# An antibody Fv against a bacterial acylphosphatase

The starting design is an antibody Fv whose heavy chain (HC) lies along an acidic helix of the target, an acylphosphatase from a Dependentiae bacterium. Its light chain (LC) covers the neighbouring strands. Every structure and binding outcome here is computed, not measured.

Target sequence: MKKCLKIMFSGDIPENFLKKSVQKYAQDLEIEGTAQHISSDQGVKIIACGLIETVEELLDVIHKEAAKIGIEDIQIEPFIKEKDYRGVFRIIE

Starting design: VH: QVQLQESGPGLVAPSQSLSITCTVSGFSLNSYGMNWVRQPPGKGLEWLGMIFRLGYERYNSALKSRLSISKDNSKSQVFLKMNSLHTDDTARYYCARQEDFTLDYWGQGTTVTVSS VL: DIVLTQSPASLSASVGETVTITCRASGNDAGFVAWYQQKQGKSPQLLVYYADELDDGVPSRFSGSGSGTQYSLKINSLQPDDFGSYYCQHSLFPKTFGGGTKLEIK

Co-folded model of the target and the binder:
Amino acid sequence: MKKCLKIMFSGDIPENFLKKSVQKYAQDLEIEGTAQHISSDQGVKIIACGLIETVEELLDVIHKEAAKIGIEDIQIEPFIKEKDYRGVFRIIE
Amino acid sequence: QVQLQESGPGLVAPSQSLSITCTVSGFSLNSYGMNWVRQPPGKGLEWLGMIFRLGYERYNSALKSRLSISKDNSKSQVFLKMNSLHTDDTARYYCARQEDFTLDYWGQGTTVTVSS
Amino acid sequence: DIVLTQSPASLSASVGETVTITCRASGNDAGFVAWYQQKQGKSPQLLVYYADELDDGVPSRFSGSGSGTQYSLKINSLQPDDFGSYYCQHSLFPKTFGGGTKLEIK
């Protein structure tokens, strides 16, 4: 079974951050899940599911990309998968 | 062929700073994150923090204000610095390689005693 | 932060016996649990990752299990070389260790 993480952080996050800095890498790594802006918290929530080594690599990339925009605190939790993402990583508007 | 070796000062006075170097071989620091773990005499293991392969750092929340982890990929070295030492910081300090979130290779550890 | 409560803190057993060490997590760990063995005077060594996957070269008499908040390490047919300390670990972030279990062989 694939492993899933929930990754959350907040701050002054550019509108195109999830597309340029998360979705592109997730697709290249064959990671499925979702990313969305959380407007009430000025943050993002990312659900990433895949082979554990690819999820670890995506997490490395997310740390690096978030640091570039000044994000210092990233919350990472196990995520219990309850739906089929059908091999797609998409941004929820 | 994977090897990790810690080198530290041995004895350090309270209130001073601790610096430990982990020298690795058999793999590239560009490819693996590195962790620091300590063990006080006769006690259990305590995770201190890590540096991800791309340079991001995470720390034990209780110790974060006193810790700094860095690395030099070209020298195959990872560094731990801890400020404001107390006698409770006496421990064996290990570096360990991360693969798939777990610690698959450990150094032999180096003992640091904090005493006047 | 996930707190791991490991039990027992120590135990003695004879060669050939089967023992079980437990690790209870303060929150749902979703199987991000590893087990390490530390022989006297040596560095820790990885035994089990993701609750139930044996690391390469670990004898099959070791097994990990569990889900949610309850995890265990089972050692079948204890050998003299198995004595030492065992630690569970929350392997995500921040990483935390259980308090350890000291296993003494009679």
């Amino acid at each position: 079974m694939k492993k899933c993480l929930k990754i959350m952080f907040s701050g002054d996050i550019p509108e195109n951050f999830l597309k340029k800095s998360v979705q592109k890498y997730a697709q290249d790594l064959e990671i499925e899940g979702t990313a969305q802006h959380i407007s009430s918290d000025q943050g993002v929530k990312i659900i990433a599911c895949g082979l554990i080594e690819t999820v670890e690599e995506l997490l490395d990339v997310i740390h690096k990309e978030a640091a570039k925009i000044g994000i210092e605190d990233i919350q990472i939790e196990p995520f219990i998968k309850e739906k089929d993402y059908r091999g797609v990583f998409r941004i929820i508007e | 062929q994977v090897q990790l070796q810690e080198s530290g000062p041995g004895l350090v006075a309270p209130s001073q700073s601790l610096s430990i170097t982990c020298t690795v071989s058999g793999f590239s620091l560009n490819s693996y994150g590195m962790n620091w773990v300590r063990q006080p005499p006769g006690k259990g293991l305590e995770w201190l923090g890590m540096i991800f392969r791309l340079g991001y750092e995470r720390y034990n929340s209780a110790l974060k204000s006193r810790l700094s982890i860095s690395k030099d990929n070209s020298k195959s070295q990872v560094f731990l610095k801890m400020n404001s030492l107390h006698t409770d910081d006496t421990a064996r300090y290990y570096c360990a390689r991360q693969e798939d979130f777990t610690l698959d290779y450990w150094g032999q550890g180096t003992t640091v005693t904090v005493s006047s | 932060d996930i707190v791991l409560t490991q039990s027992p803190a120590s135990l003695s057993a004879s060669v050939g016996e089967t023992v079980t060490i437990t690790c209870r997590a303060s929150g749902n760990d979703a199987g991000f649990v590893a087990w390490y063995q530390q022989k006297q005077g040596k560095s820790p060594q990885l035994l089990v990752y993701y609750a139930d996957e044996l690391d390469d070269g670990v004898p099959s008499r070791f097994s990990g299990s569990g889900s949610g908040t309850q995890y265990s390490l089972k050692i079948n047919s204890l050998q003299p070389d198995d004595f030492g300390s065992y630690y569970c670990q929350h392997s995500l972030f921040p990483k935390t260790f259980g308090g350890g279990t000291k296993l003494e062989i009679k």

Numbering runs sequentially along each chain. Antibody residues carry HC or LC, and unlabelled residues belong to the target. HC Phe101 rests on Ile52, Glu56 and Leu59, while HC Arg53 pairs with Glu57 and Asp60. LC Phe32 and LC Leu92 cover Leu5 and Pro78. Each step alters the working design, the best so far, which changes only when a variant improves on it.

## The heavy chain and the acidic helix

Step 1 changes HC arginine 58 to histidine, HC aspartate 100 to valine and HC phenylalanine 101 to aspartate. The arginine hydrogen-bonds to His63 and the Ile74 backbone, while the other two meet Ile52 and Glu56. Put simply, the variant is predicted to bind far less tightly. No reliable pose emerges, perhaps because a carboxylate replaces a ring in a greasy site beside Glu56.

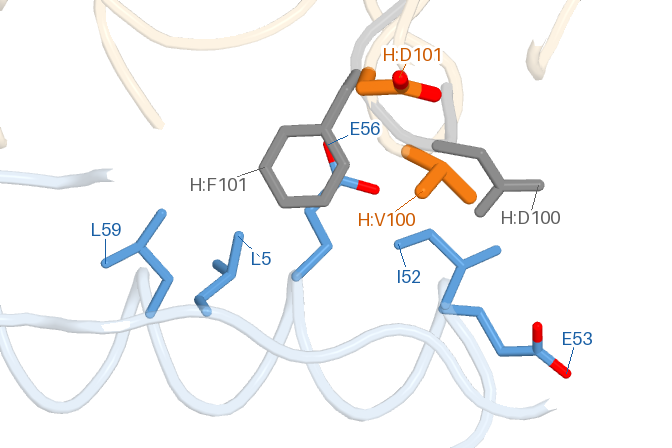
HC Val100 and HC Asp101 are laid onto the earlier pose near Ile52, Glu56 and Leu59, with old side chains gray, new ones orange and target residues blue. Here and below, any dashes link polar atoms that lie close in one sampled model; the text follows the consensus of the predictions, so the two can differ.

Step 2 changes HC arginine 53 to tryptophan, HC aspartate 100 to serine and HC phenylalanine 101 to leucine. The arginine forms salt bridges, the aspartate lies near Glu53 and Glu56, and the phenylalanine reaches Leu59. Predicted affinity afterwards is greatly reduced. The tryptophan keeps a hydrogen bond to Asp60, but the salt bridges and the ring's Leu59 contact vanish, probably outweighing any relief of charge repulsion.

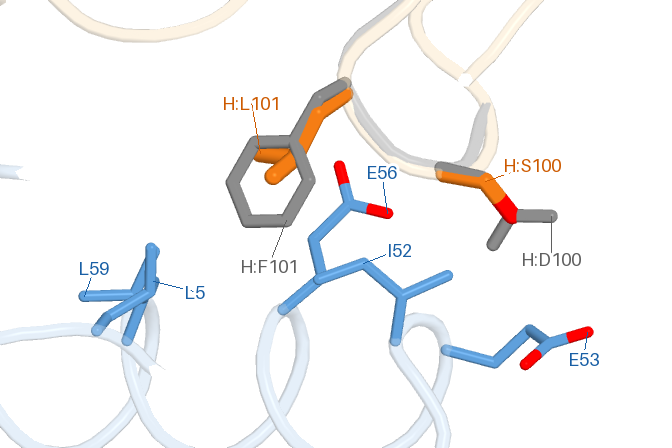
HC Leu101 and HC Ser100 are shown with Ile52, Glu56 and Leu59.

## The flanks of the interface

Step 3 changes HC phenylalanine 52 to glutamate, HC leucine 54 to serine and LC phenylalanine 32 to tryptophan. The HC pair packs along the helix around Asp60, and the LC ring touches Lys3, Leu5, Ile52 and Pro78. Modelled affinity improves, and all three substitutions enter the working design. HC Glu52 packs on His63, HC Ser54 makes a backbone hydrogen bond to Asp60, and LC Trp32 keeps its predecessor's partners. Polar residues may suit the charged helix and a broader ring the hydrophobic patch, though their contributions cannot be separated.

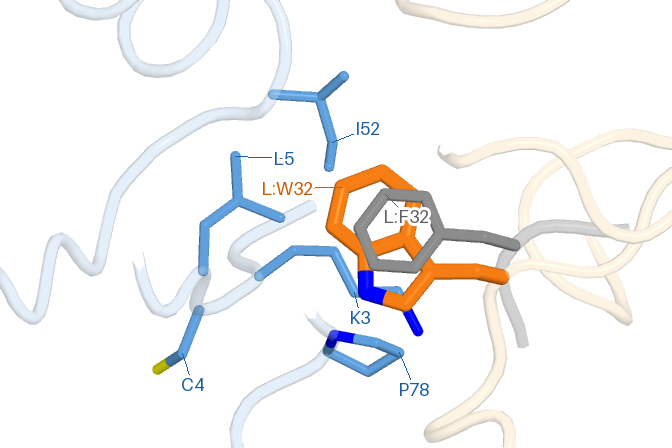
LC phenylalanine 32 to tryptophan is shown with Lys3, Leu5, Ile52 and Pro78.

Step 4 changes HC glycine 33 to methionine, LC alanine 30 to leucine and LC glycine 31 to aspartate. Only the alanine has a firm contact, a backbone hydrogen bond to Lys3. With these introduced, the predicted verdict is severe impairment. Yet the methionine reaches Glu56 and Asp60, the leucine covers Pro78 to Ile80, and the aspartate pairs with Lys3. These contacts do not explain the loss; the glycines may provide needed room or flexibility.

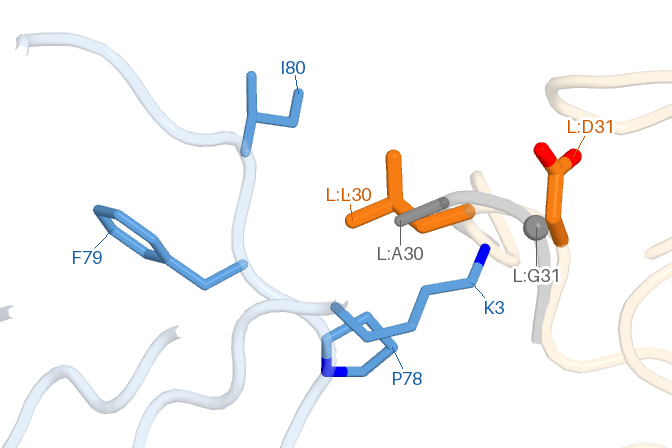
LC Leu30 and LC Asp31 are shown with Lys3, Pro78, Phe79 and Ile80.

Step 5 changes HC arginine 53 to asparagine, HC tyrosine 56 to asparagine and HC arginine 58 to threonine. The first pairs with Asp60, and the others hold His63 and the Ile74 backbone. In short, the variant is expected to bind far more weakly. It finds no dependable pose, plausibly because the shorter side chains cannot reach those partners.

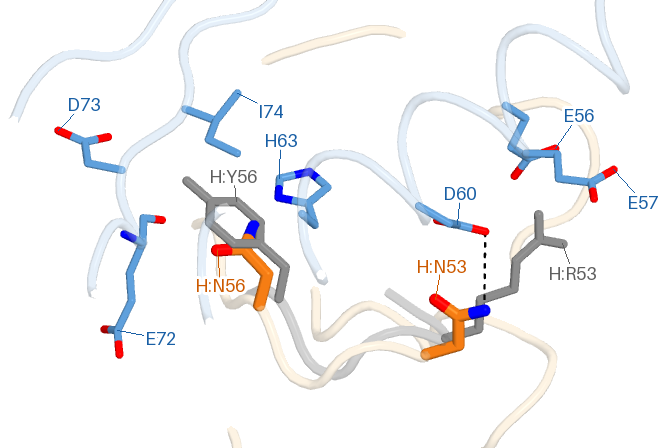
HC Asn56 and HC Asn53 are shown with Asp60, His63 and Ile74.

Step 6 changes HC serine 54 to tyrosine, HC phenylalanine 101 to leucine and LC phenylalanine 93 to tryptophan. The serine touches Asp60 and Lys64, the HC ring Ile52, Glu56 and Leu59, and the LC ring Ile76. Computed affinity after these substitutions is much lower. The tyrosine packs on Asp60 and Lys64 and the tryptophan gains Leu59, but the leucine keeps only Glu56. It may be too small for this site.

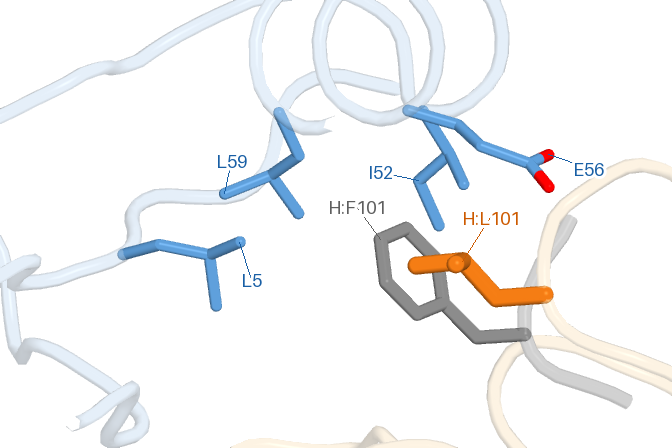
HC phenylalanine 101 to leucine is shown with Ile52, Glu56 and Leu59.

Step 7 changes HC tyrosine 56 to isoleucine, HC aspartate 100 to threonine and LC glycine 31 to tyrosine. The original tyrosine bonds to the Ile74 backbone, the aspartate packs on Ile52 and Glu53, and the glycine grazes Lys3. Modelled affinity worsens sharply. The threonine retains Ile52 and the new tyrosine finds no steady partner. Isoleucine cannot make the Ile74 hydrogen bond, a likely cost.

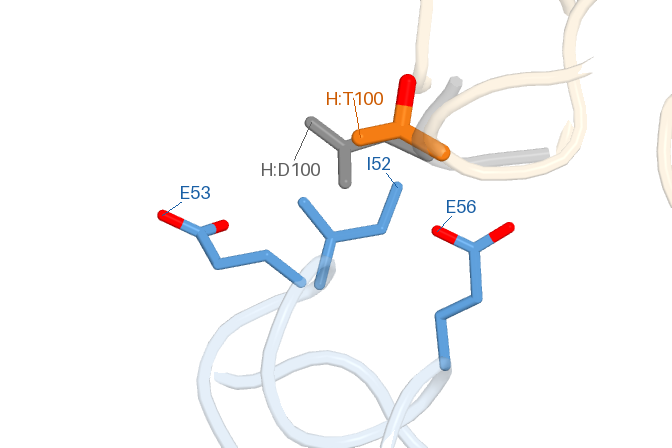
HC aspartate 100 to threonine is shown with Ile52, Glu53 and Glu56.

## The light chain and the target's strands

Step 8 changes HC glutamine 98 to glutamate, LC tyrosine 50 to threonine and LC leucine 92 to phenylalanine. The glutamine hydrogen-bonds to Glu56, the tyrosine covers Lys3 and Ile52, and the leucine touches Leu5, Ile76 and Pro78. The predicted verdict is strong impairment. The phenylalanine adds Glu77, but the threonine loses Ile52, and the glutamate probably turns a hydrogen bond into repulsion from Glu56.

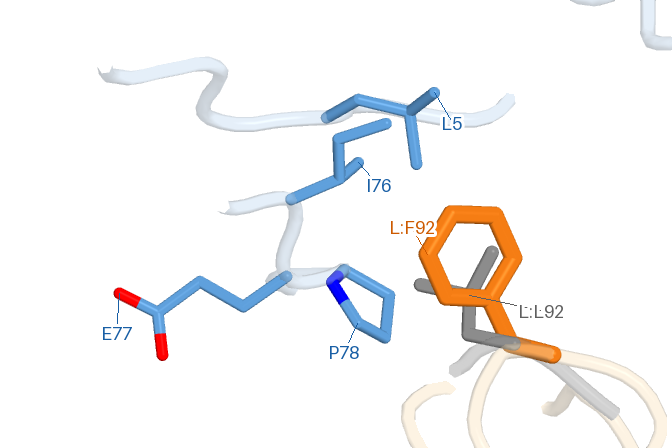
LC leucine 92 to phenylalanine is shown with Leu5, Ile76, Glu77 and Pro78.

Step 9 changes LC tyrosine 50 to leucine, LC leucine 92 to isoleucine and LC phenylalanine 93 to tyrosine. The first two have the contacts just described, and the third rests on Ile76. Put simply, the variant is predicted to bind about as before, so it is not adopted. Their partners are retained, with Met1 and Glu77 added, suggesting that similar hydrophobic side chains can serve here.

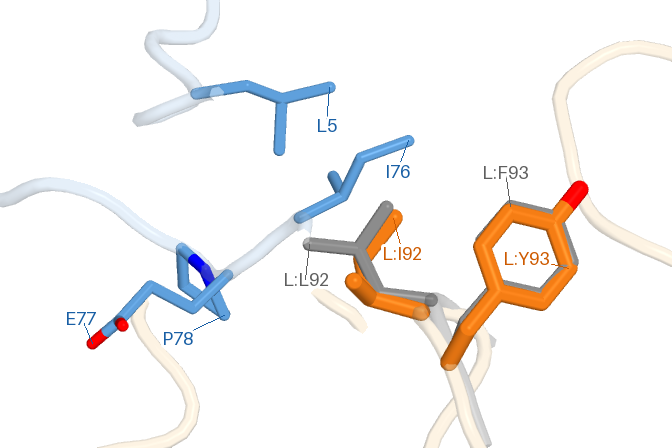
LC Ile92 and LC Tyr93 are shown with Leu5, Ile76 and Pro78.

Step 10 changes HC tyrosine 56 to leucine, LC tryptophan 32 to arginine and LC aspartate 52 to threonine. The tyrosine holds His63 and Ile74, the tryptophan covers the Leu5 patch, and the aspartate skims Met1. Expected affinity afterwards is greatly reduced, and no convincing pose forms. Arginine probably suits a hydrophobic patch beside Lys3 poorly, and leucine lacks tyrosine's hydroxyl.

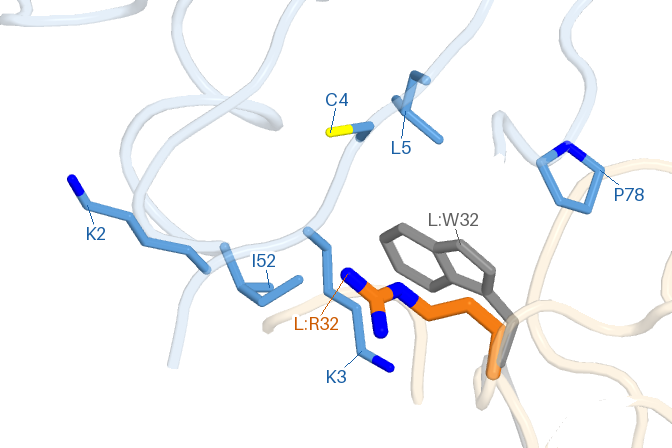
LC tryptophan 32 to arginine is laid onto the earlier pose near Lys3, Leu5 and Pro78.

## The CDR3 loops and their neighbours

Step 11 changes HC phenylalanine 101 to proline, LC aspartate 29 to glutamate and LC alanine 30 to serine. The ring packs against the helix, the aspartate grazes Pro78, and the alanine's backbone bonds to Lys3. Computed affinity falls steeply, with no trustworthy pose. Proline removes the aromatic surface and may distort the loop.

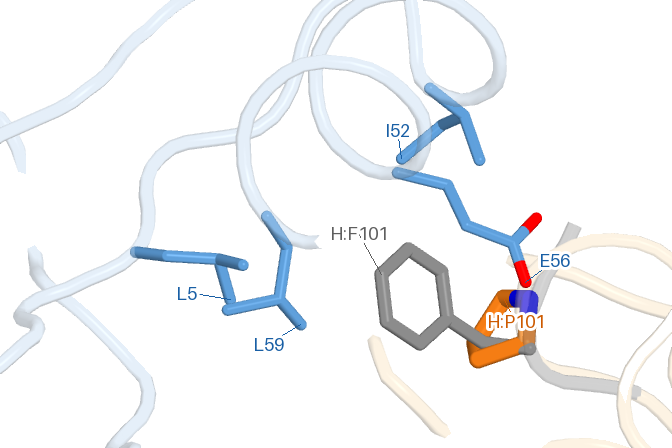
HC phenylalanine 101 to proline is laid onto the earlier pose near Ile52, Glu56 and Leu59.

Step 12 changes HC aspartate 100 to serine, LC aspartate 29 to isoleucine and LC phenylalanine 93 to glutamate. The HC aspartate sits near Glu53 and Glu56, the LC aspartate brushes Pro78, and the ring touches Ile76. The predicted verdict is improvement, and all three join the working design. The serine keeps Ile52 and the backbone bond to Glu56, while the new LC residues scarcely touch the target. HC Phe101 gains Val55, and LC Trp32 bonds to the Cys4 backbone. Relief of repulsion is a plausible cause, which other substitutions could have masked in steps 2 and 7.

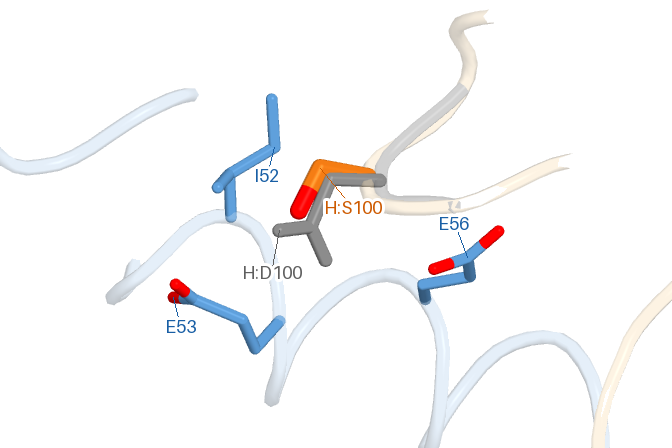
HC aspartate 100 to serine is shown with Ile52, Glu53 and Glu56.

Step 13 changes HC glutamate 52 to serine, HC tyrosine 56 to phenylalanine and LC leucine 92 to valine. The glutamate now hydrogen-bonds to His63, the tyrosine bonds to Ile74, and the leucine touches Leu5, Glu77 and Pro78. In short, the variant is predicted to bind less tightly. The serine bonds to Asp60 instead, the valine trades Glu77 for Ile76, and the phenylalanine keeps only His63. The missing hydroxyl may matter.

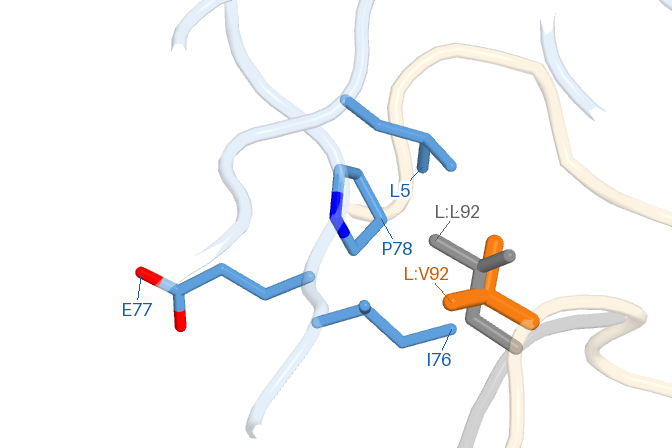
LC leucine 92 to valine is shown with Leu5, Ile76, Glu77 and Pro78.

Step 14 changes HC glutamate 99 to glutamine, LC alanine 30 to leucine and LC serine 91 to isoleucine. The glutamate grazes Glu53 and Glu56, the alanine skims Pro78 to Ile80, and the serine has no steady partner. Predicted affinity is essentially unchanged, and the working design stays. The leucine packs on Pro78 to Ile80, while the others remain peripheral. Its tolerance here points toward the glycine substitutions as the trouble in step 4.

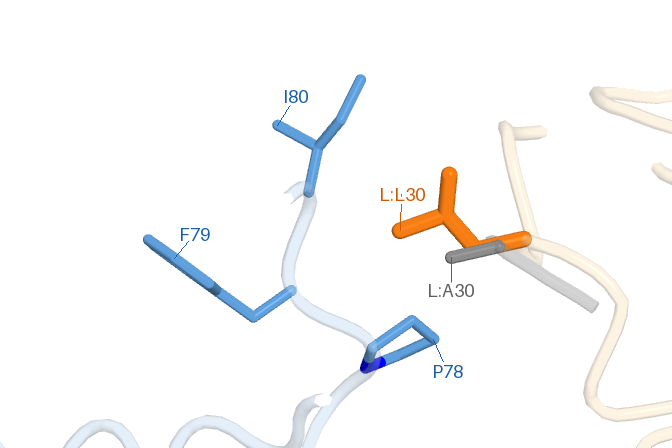
LC alanine 30 to leucine is shown with Pro78, Phe79 and Ile80.

Step 15 changes HC tyrosine 56 to leucine, LC leucine 92 to isoleucine and LC glutamate 93 to leucine. The tyrosine holds His63 and Ile74, the leucine spans Leu5, Glu77 and Pro78, and the glutamate brushes Ile76. Modelled affinity worsens greatly. Both new LC residues pack on Ile76, but Glu77 and Pro78 slip away from the isoleucine, and HC Leu56 loses Ile74. Since step 9 tolerates that isoleucine, losing the tyrosine is the likelier cause.

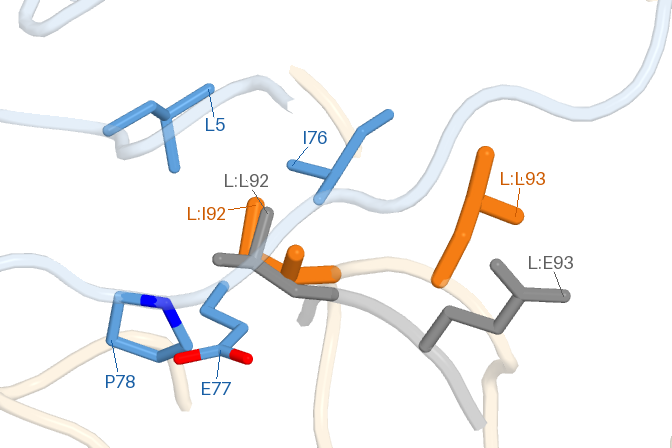
LC Ile92 and LC Leu93 are shown with Leu5, Ile76 and Pro78.

## Around Lys3 and Ile52

Step 16 changes LC asparagine 28 to isoleucine, LC tryptophan 32 to tyrosine and LC glutamate 93 to tyrosine. The asparagine touches Ile80, the tryptophan spans Lys3, Ile52 and Pro78, and the glutamate skims Ile76. The predicted verdict is severe impairment. The isoleucine keeps Ile80 and LC Tyr93 packs on Ile76. LC Tyr32 gains Leu5 but loses Lys3 and Ile52, suggesting that it covers the patch less well.

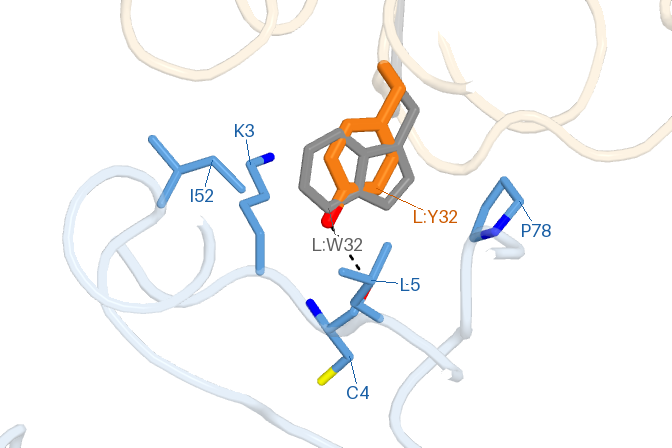
LC tryptophan 32 to tyrosine is shown with Lys3, Leu5, Ile52 and Pro78.

Step 17 changes HC arginine 53 to tyrosine, HC serine 100 to arginine and LC alanine 30 to isoleucine. These residues respectively pair with Asp60, meet Ile52 and Glu56, and graze Pro78 to Ile80. Put simply, the variant is expected to bind far less tightly. No reliable pose appears. The Asp60 salt bridge cannot form, and the new arginine may be too bulky despite its complementary charge.

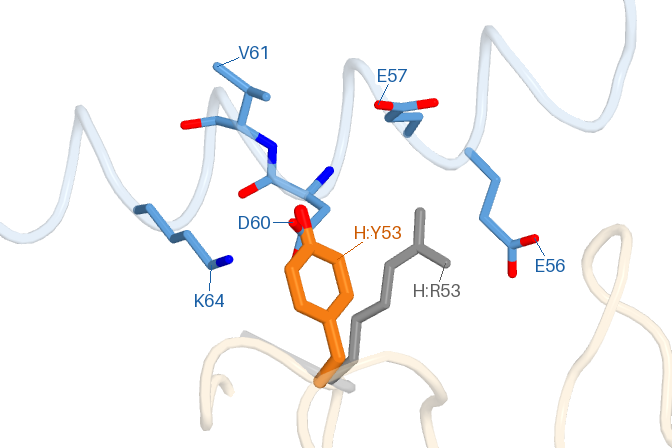
HC arginine 53 to tyrosine is laid onto the earlier pose near Glu57 and Asp60.

Step 18 changes HC serine 100 to tryptophan, LC alanine 30 to phenylalanine and LC glutamate 53 to serine. The serine packs on Ile52, the alanine skims Pro78 to Ile80, and the glutamate pairs with Lys3. Computed affinity afterwards is much reduced. The new rings gain Glu53, Pro78 and Ile80, but the salt bridge disappears and HC Phe101 leaves Leu59. Added bulk may displace better contacts.

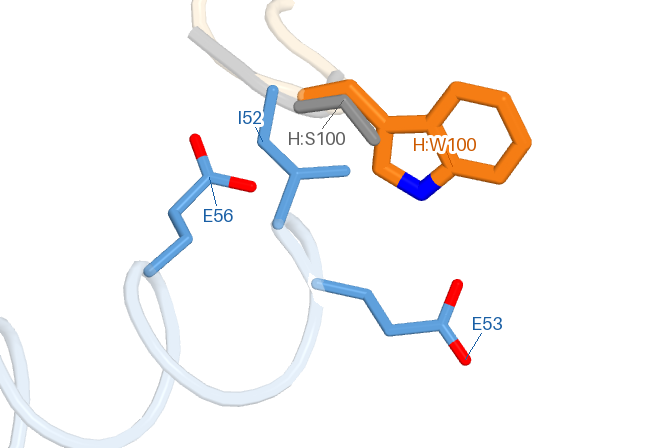
HC serine 100 to tryptophan is shown with Ile52, Glu53 and Glu56.

## What the target asks of a binder

The best design combines the substitutions of steps 3 and 12. It is predicted to bind far better than the start, with a confidently modelled interface.

Final design: VH: QVQLQESGPGLVAPSQSLSITCTVSGFSLNSYGMNWVRQPPGKGLEWLGMIERSGYERYNSALKSRLSISKDNSKSQVFLKMNSLHTDDTARYYCARQESFTLDYWGQGTTVTVSS VL: DIVLTQSPASLSASVGETVTITCRASGNIAGWVAWYQQKQGKSPQLLVYYADELDDGVPSRFSGSGSGTQYSLKINSLQPDDFGSYYCQHSLEPKTFGGGTKLEIK

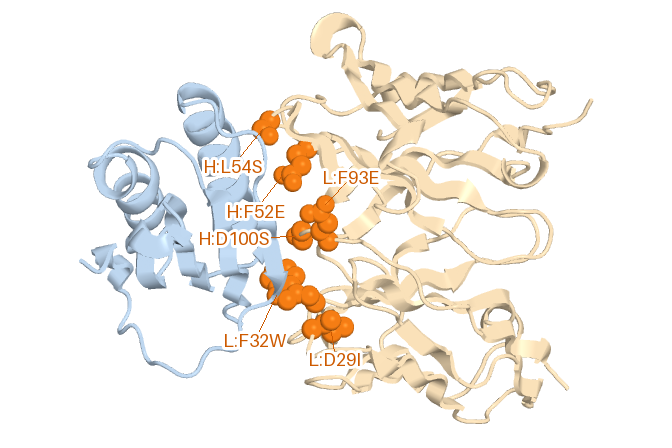
The final complex shows the target in pale blue, the binder in pale orange and the side chains that differ from the start as orange spheres.

The predictions favor large aromatic residues on the hydrophobic surface: HC Phe101 against Ile52, Val55 and Leu59, and LC Trp32 between Lys3, Ile52 and Pro78. Hydrophobic side chains at LC 50 and LC 92 complete this cover.

Around it, they favor matched polar partners. HC Arg53 pairs with Asp60, and LC Glu53 with Lys3. HC Tyr56 and HC Arg58 hold His63 and the Ile74 backbone, assisted by HC Glu52 at His63. Near Glu56, neutral HC Gln98 and small, neutral HC Ser100 are preferred.

Because substitutions come in groups, each preference is an inference. The predictions argue against negative charge facing Glu56, bulk at HC 100, replacing the glycines at HC 33 and LC 31, and giving up the key rings or arginines merely to add contacts elsewhere.